Client: My target is an anti-sigma factor antagonist from Paracoccaceae: MEFDINASDGATIITVQAARIDAAVAIRFKDLMQEATDGLDGRIILDLTQVDFIDSSGLGAIVASMKQLQPGQKLELASLNTNVDKVFRLTRMDTVFPIHNDIRTAVSSHAG

The starting binder is a nanobody: EVQLVESGGGLVQAGGSLRLSCVASGITLKNSILAWYRQPPGNERDWVATIFDEFSLYADSVKGRFTVSRDNAKNTLYLQMNSLEPEDTATYYCWDLTNEIWGQGTLVTVSS

Predicted structure:
Amino acid sequence: MEFDINASDGATIITVQAARIDAAVAIRFKDLMQEATDGLDGRIILDLTQVDFIDSSGLGAIVASMKQLQPGQKLELASLNTNVDKVFRLTRMDTVFPIHNDIRTAVSSHAG
Amino acid sequence: EVQLVESGGGLVQAGGSLRLSCVASGITLKNSILAWYRQPPGNERDWVATIFDEFSLYADSVKGRFTVSRDNAKNTLYLQMNSLEPEDTATYYCWDLTNEIWGQGTLVTVSS
């Protein structure tokens, strides 16, 4: 599992390059998130375009990564497919994270 | 055969406590996102609590009174219900979101 990291309009876009965020990669995911967010300020948008599956440990890793952010950092999600969207909506985690339909919408919602 | 089986329901007086169990067979709950729902008589199924990894969330109506937990060694999900009220009367269902499986339900009746 690897991340692709790009800046766009005052946000940092982290693209998860894996089909699954699950128990097999949960530790790696947390390590990559800590490394990618260290020293950033402002919005961090996690692009889940490539992700098809999230289990208990995967969801836990995303929540843990959010809870370890510094003041001034904010984790948002984008590009959830139907299966992954279902995970967040049915666990009520959609009340914890801002969730955007795509990266373009995510970036434009907080211009400035 | 894959099954979730709830138990521990019954008749209890207001102010009382019950512990519900949900035992899984044919699947392992360890990596599952798990929830409790309840269906009051004549109503739709309402969310009660969710557990995944080290995290748990609760509906406002049960927060502070109910505790969800999991024992991976016993492949069992629990719901500890304290300070029960007549409004808690419902059939309680366990749900494995990850495997998309519902239990058959256990009836809880809280008398005033």

Where do they meet?

Consultant: At a mostly helical site. The binder's CDR1 and CDR2 loops cover the target from D55 to K67, with binder I33 and F52 both against target S56 and L59. CDR3 meets target F53, K86, V87 and L90, while CDR2 and the framework reach target T91, R92 and M93. Numbering is sequential along each chain, with no antibody scheme. Nothing here is assayed; every structure and effect on binding is a model's prediction. Each design is compared with the reference, the best so far.

Client: Is binding impaired by D53G, in CDR2?

Consultant: Yes, it's predicted to be impaired. The binder's D53 hydrogen-bonds through its backbone to target S56 and rests against target S57 and G60. Glycine keeps the bond but loses that packing. New contacts from binder T50 to target T91 and binder L57 to target V96 apparently don't compensate.

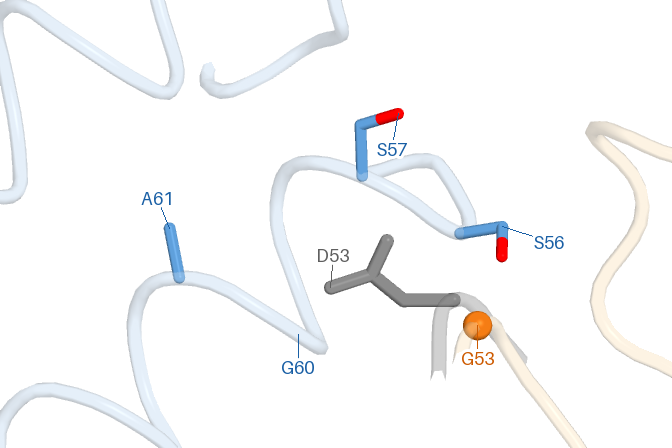
D53G, with the old side chain in gray, the new residue in orange, and target S56, S57 and G60 in blue. Each close-up shows one of several predicted models, with close polar atoms joined by dashes; only those that persist from model to model count as bonds in the text.

Client: Verdict on I33T, in CDR1?

Consultant: Strongly detrimental, by prediction. The isoleucine lies against target D55, S56 and L59. With the smaller, more polar threonine, the binder can't be placed reliably, so lost hydrophobic packing is only an inference. The start remains the reference.

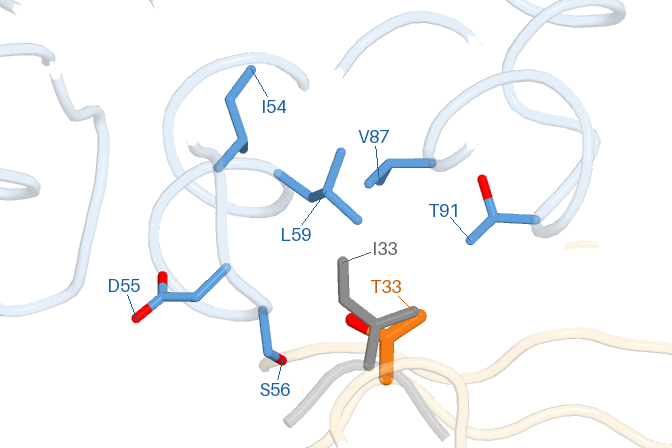
I33T beside target D55, S56 and L59.

Client: How would N31G, F55Y and L97I together change the binder's engagement with the target?

Consultant: They strengthen predicted engagement, and this design becomes the reference. In CDR1, glycine keeps asparagine's backbone-to-backbone hydrogen bond with target S56. In CDR2, tyrosine still covers target G60, V63 and K67 but leaves A64. In CDR3, isoleucine keeps target L90 and trades V87 for T91. Binder T50 also gains a hydrogen bond to the target's T91 backbone, and binder L57 reaches target R92. No single change can take the credit.

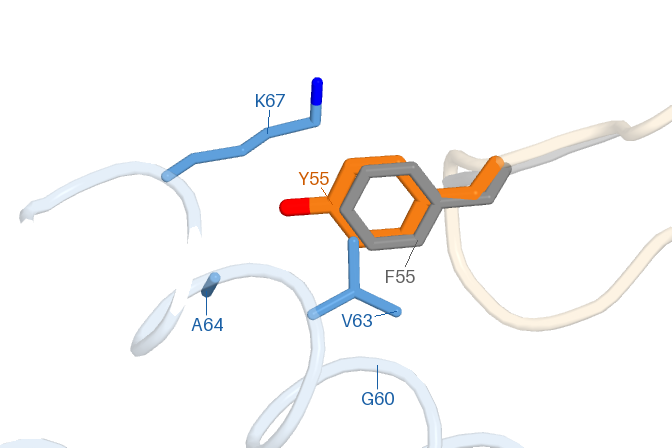
F55Y beside target G60, V63, A64 and K67.

Client: Determine whether binding rises after F52Y, in CDR2.

Consultant: No, predicted binding falls sharply. Both rings touch target S56, L59, G60, V63 and M93, while binder D53 shifts from target G60 to S57. Those contacts hardly explain so large a drop. Possibly the added hydroxyl is poorly accommodated in this largely nonpolar patch.

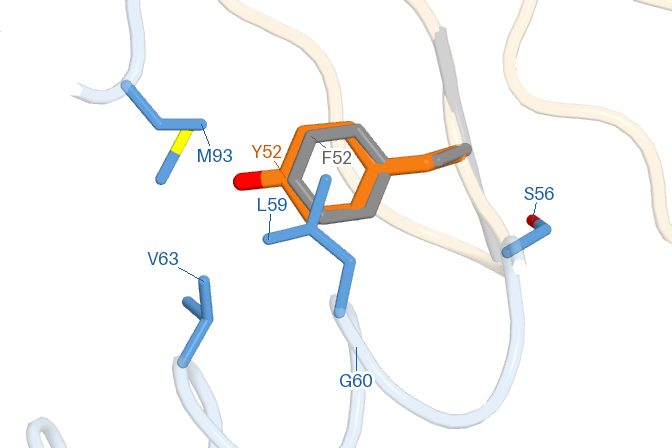
F52Y among target S56, L59, G60, V63 and M93.

Client: Does I33K leave binding intact?

Consultant: No, it's expected to impair binding severely. No dependable bound arrangement emerges, so lysine's contacts are unknown. A long, charged side chain probably suits the space beside target L59 much less well than compact, nonpolar isoleucine.

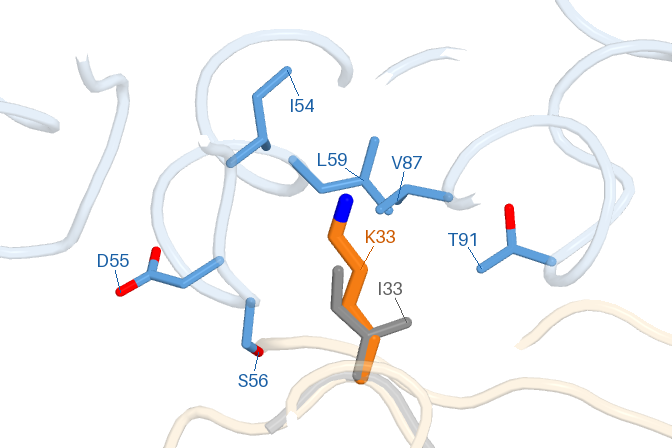
I33K laid onto the earlier design's pose, near target D55, S56 and L59.

Client: Is binding impaired by I33E?

Consultant: Yes, heavily, in the prediction. Glutamate still touches target S56 and L59, exchanges D55 for T91, and even hydrogen-bonds to the S56 backbone. But binder G31 loses its bond to target S56, binder F52 loses its contact there, and the binder's framework Y37 loses a bond to the target's L90 backbone. Burying a charge, particularly near acidic target D55, may cost more than a new hydrogen bond repays.

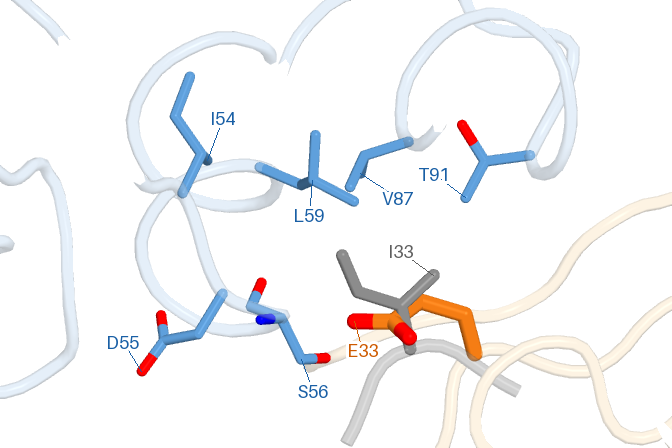
I33E beside target D55, S56, L59 and T91.

Client: Verdict on I33T with T50S and L57E?

Consultant: The model finds them highly detrimental and offers no trustworthy complex. In the reference's CDR2, T50 both touches and bonds to target T91, and L57 leans on target R92 and V96. Every change here reduces nonpolar character, but I33T alone already carries a large penalty in the starting design, so the other two can't be judged.

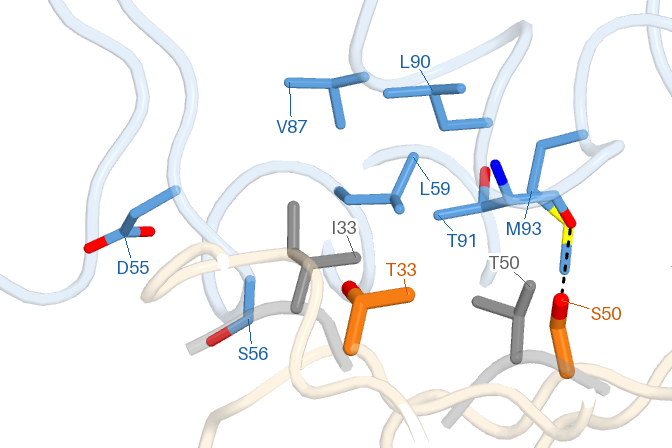
I33T and T50S near target D55, S56, L59 and T91.

Client: How would D53S, Y55F and I97L alter engagement?

Consultant: They greatly weaken modelled engagement. Serine keeps the backbone bond to target S56 but loses aspartate's contact with G60. Phenylalanine covers the same target residues as tyrosine, and leucine keeps target L90 while swapping T91 for V87. The lost G60 contact echoes D53G, though these modest shifts don't account for the size of the loss or single out a cause.

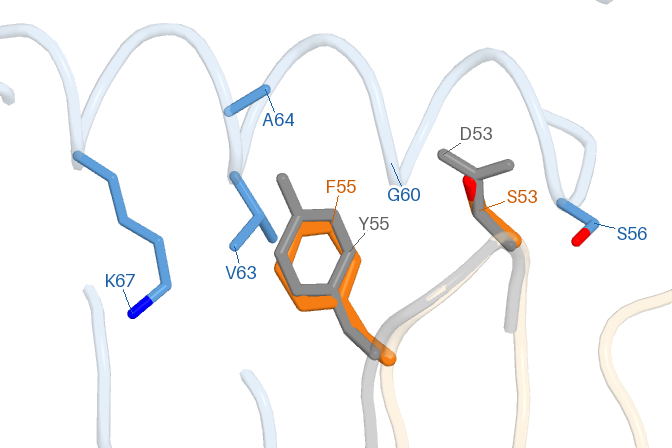
Y55F and D53S near target S56, G60, V63 and K67.

Client: Does binding rise after D53G on the current reference?

Consultant: No, it's predicted to fall. Glycine again keeps its backbone bond to target S56 and gives up G60, and this time binder G31 also loses its bond to target S56. Removing the side chain may both reduce packing and loosen the loop.

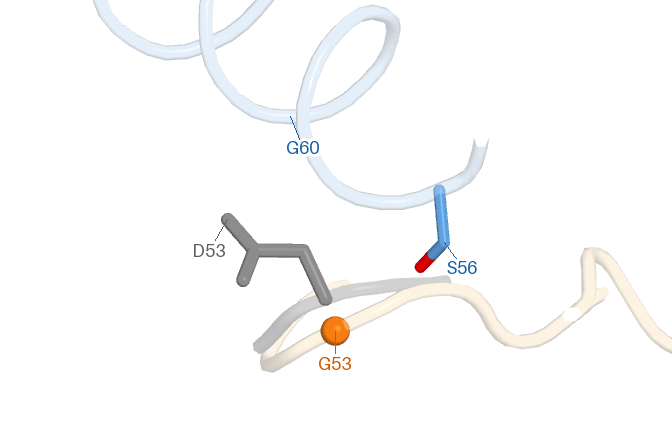
D53G beside target S56 and G60.

Client: Do G31Q, F52L and Y55R leave binding intact?

Consultant: No, computed binding is badly impaired, and the binder's placement is uncertain. The design removes both CDR2 rings that cover target G60 and V63, and may put a positive arginine near target K67. Either could hurt, but the three changes can't be separated here.

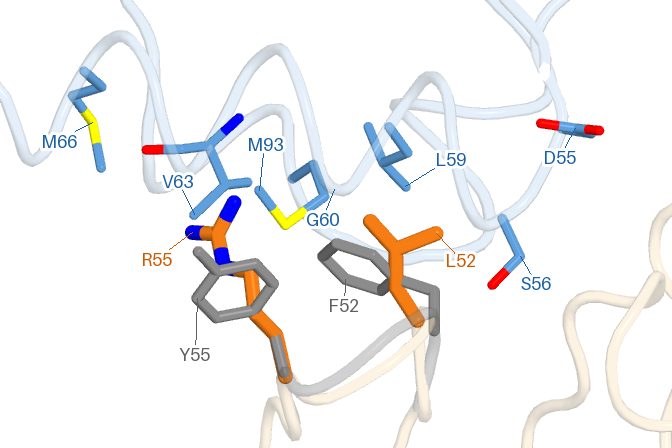
F52L and Y55R laid onto the earlier design's pose, near target L59, G60, V63 and M93.

Client: Is binding impaired by D53L?

Consultant: Yes, the prediction has it impaired. Leucine touches target S56 but lacks aspartate's backbone bond to it and its contact with target G60. Binder G31 still bonds to target S56, though no longer backbone to backbone, and binder I33 picks up target T91. Extra hydrophobic bulk seems a poor substitute for aspartate's fit.

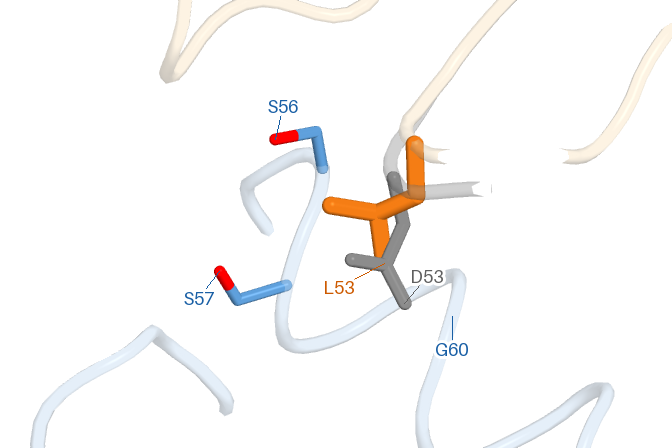
D53L beside target S56, S57 and G60.

Client: Verdict on G31Q alone?

Consultant: Beneficial, according to the model, so it joins F55Y and L97I in the reference. Glutamine makes the same backbone-to-backbone bond with target S56 as glycine, so the contacts don't explain the gain. It may steady CDR1 by being less flexible. Evidently a useful change can hide inside an unfavorable combination.

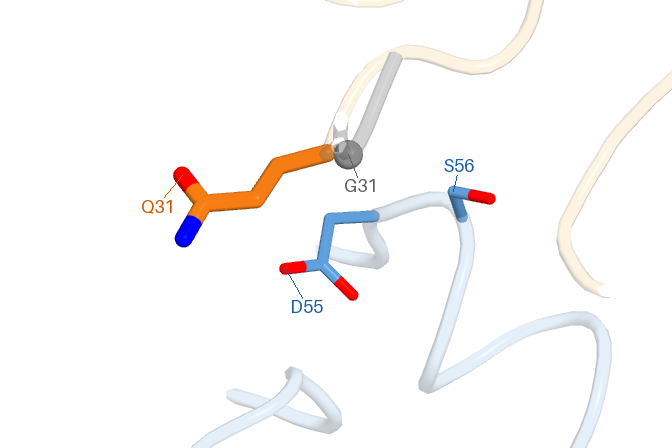
G31Q beside target D55 and S56.

Client: How would F52L, D53S and Y55F affect engagement?

Consultant: They're predicted to weaken it greatly. Leucine keeps target L59 and G60 but loses S56, V63 and M93. Serine only grazes target S56 and S57, phenylalanine at binder position 55 leaves target G60, and binder Q31 loses its backbone bond to target S56. The hold on this helix appears to loosen broadly, with no one change isolated.

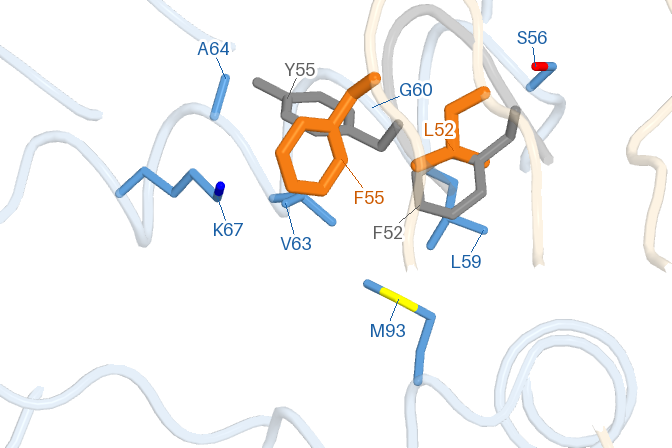
F52L and Y55F near target L59, G60, V63, K67 and M93.

Client: Determine whether binding rises after I97V.

Consultant: No, predicted binding stays about flat. In this reference the isoleucine touches target V87, L90 and T91. Valine, a carbon shorter, lets go of L90 but keeps the others, which suggests a smaller branched side chain is enough. The reference keeps I97.

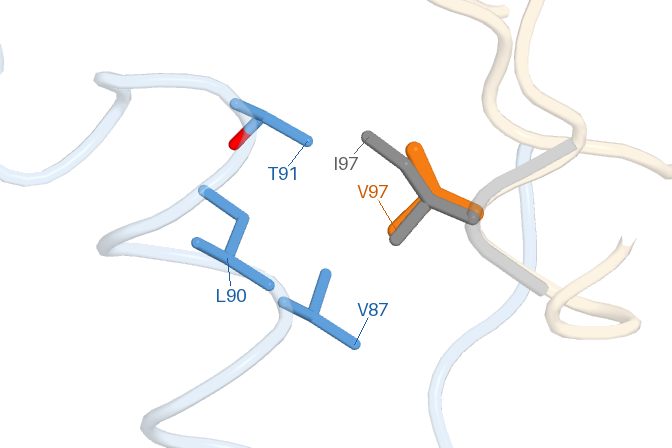
I97V beside target V87, L90 and T91.

Client: Does Y55F alone leave binding intact?

Consultant: Yes, essentially untouched in the model. Both rings lie across target G60, V63 and K67, and phenylalanine adds A64. The hydroxyl seems to matter little here, unlike at binder position 52. The reference keeps Y55.

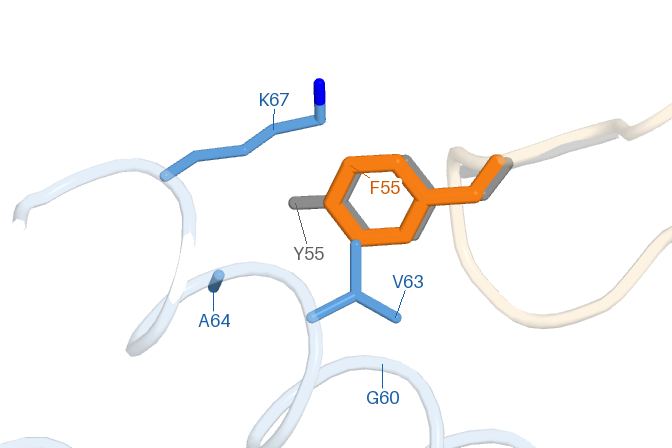
Y55F beside target G60, V63, A64 and K67.

Client: Is binding impaired by W95V, in CDR3?

Consultant: Not at all; it's predicted to be enhanced, and the change enters the reference. Tryptophan rests on target L90, whereas valine has no consistent contact with the target. The contacts therefore don't explain the gain, though shedding bulk might let neighboring binder residues settle better.

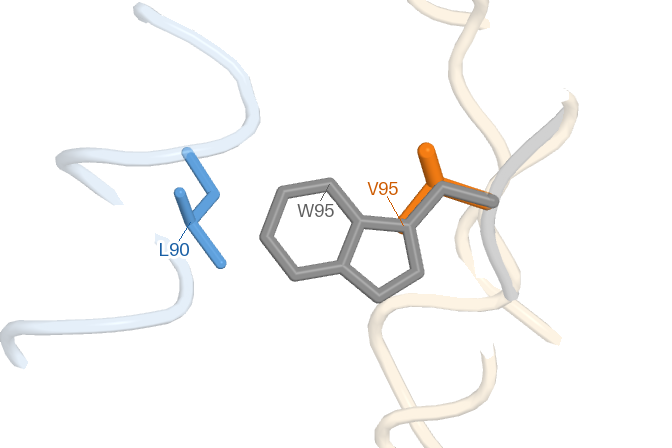
W95V beside target L90.

Client: Verdict on F52S?

Consultant: Very detrimental, as computed. Serine retains target S56 and L59 but loses the ring's reach to G60, V63 and M93. Binder D53 and Y55 also leave target G60, although Y55 picks up target M93, and binder Q31 loses a hydrogen bond it makes to target S57 in the reference. The ring probably both fills the patch and positions its neighbors.

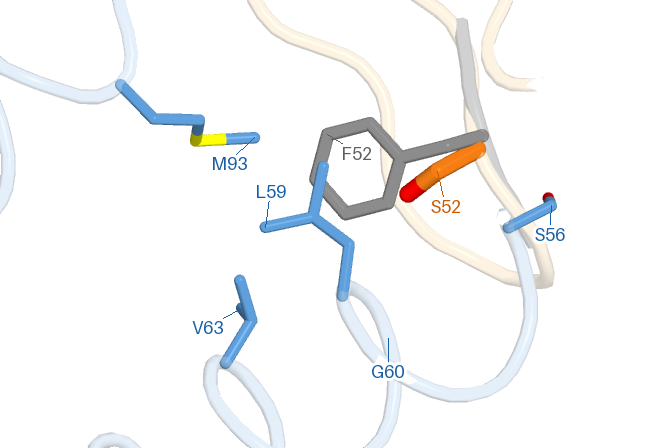
F52S among target S56, L59, G60, V63 and M93.

Client: How would S32R, I33R and T98P change engagement?

Consultant: They weaken predicted engagement drastically, leaving no reliable picture of the complex. In the reference, binder S32 only brushes target S56, binder I33 sits against target D55, S56 and L59, and binder T98 meets target F53. Arginine at 33 fits the pattern of poorly tolerated polar replacements, but the second arginine or a proline constraining CDR3 could also contribute.

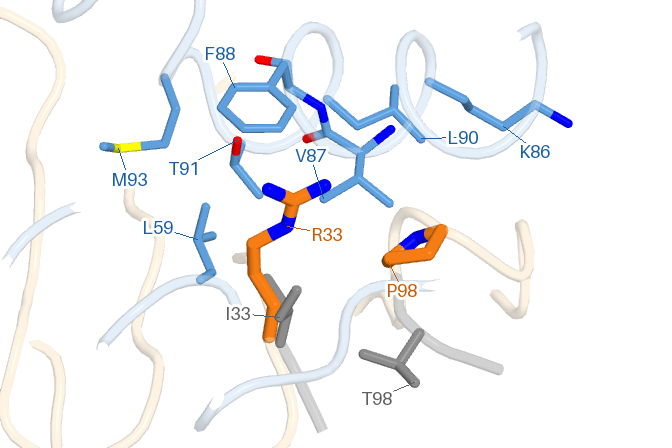
I33R and T98P laid onto the earlier design's pose, near target L59, K86, V87, L90 and T91.

Client: Does F52L alone leave binding intact?

Consultant: No, it's expected to impair binding severely. Leucine holds target L59 and M93 but misses S56, G60 and V63. Binder Q31 loses its bond to target S57, and binder D53 leaves target G60. Added packing from binder L57 on target M93 and binder E100 on target K86 doesn't make up for it. Hydrophobicity alone seems insufficient without the broad, flat ring.

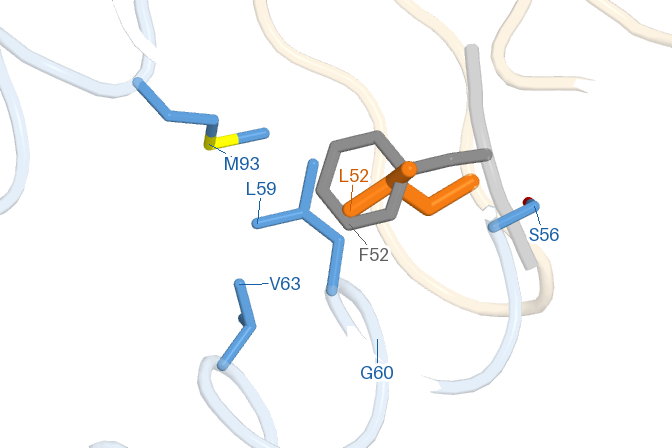
F52L among target S56, L59, G60, V63 and M93.

Client: Which design comes out best overall?

Consultant: The one carrying N31Q, F55Y, W95V and L97I relative to the start, which it far surpasses in predicted binding: EVQLVESGGGLVQAGGSLRLSCVASGITLKQSILAWYRQPPGNERDWVATIFDEYSLYADSVKGRFTVSRDNAKNTLYLQMNSLEPEDTATYYCVDITNEIWGQGTLVTVSS

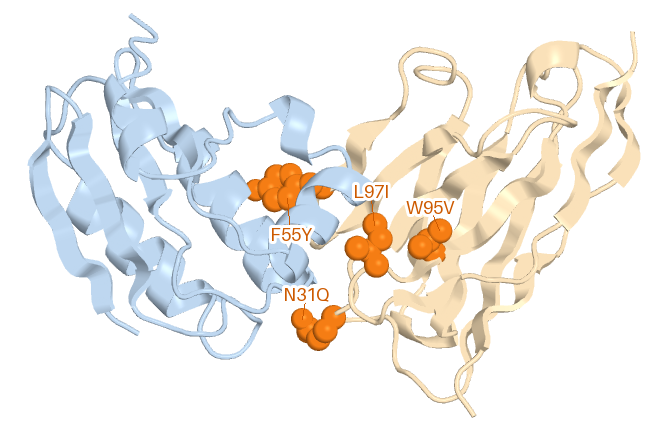
The whole final complex, with the target in pale blue, the binder in pale orange, and side chains that differ from the start as orange spheres.

Client: So what does this target want from a binder?

Consultant: The predictions favor closely fitting nonpolar side chains against the target helix that carries S56, L59, G60 and V63. Above all, that means isoleucine at binder position 33 and phenylalanine at 52. Beside them, aspartate is preferred at binder 53, touching target G60 and bonding through its backbone to target S56. Glutamine beats glycine at binder 31, and either tyrosine or phenylalanine serves at 55.

Against target V87 to T91, they favor isoleucine or valine at binder 97, with valine over tryptophan at binder 95. The modelled interface also includes hydrogen bonds from binder Y37 and T50 to the target's L90 and T91 backbones, binder W47 and L57 against target R92, binder T98 against target F53, and a salt bridge from binder E100 to target K86. None of those is changed alone, so their individual worth is unknown.

The predictions argue against polar or charged residues at binder 33, a smaller side chain or an added hydroxyl at 52, and glycine or leucine at 53.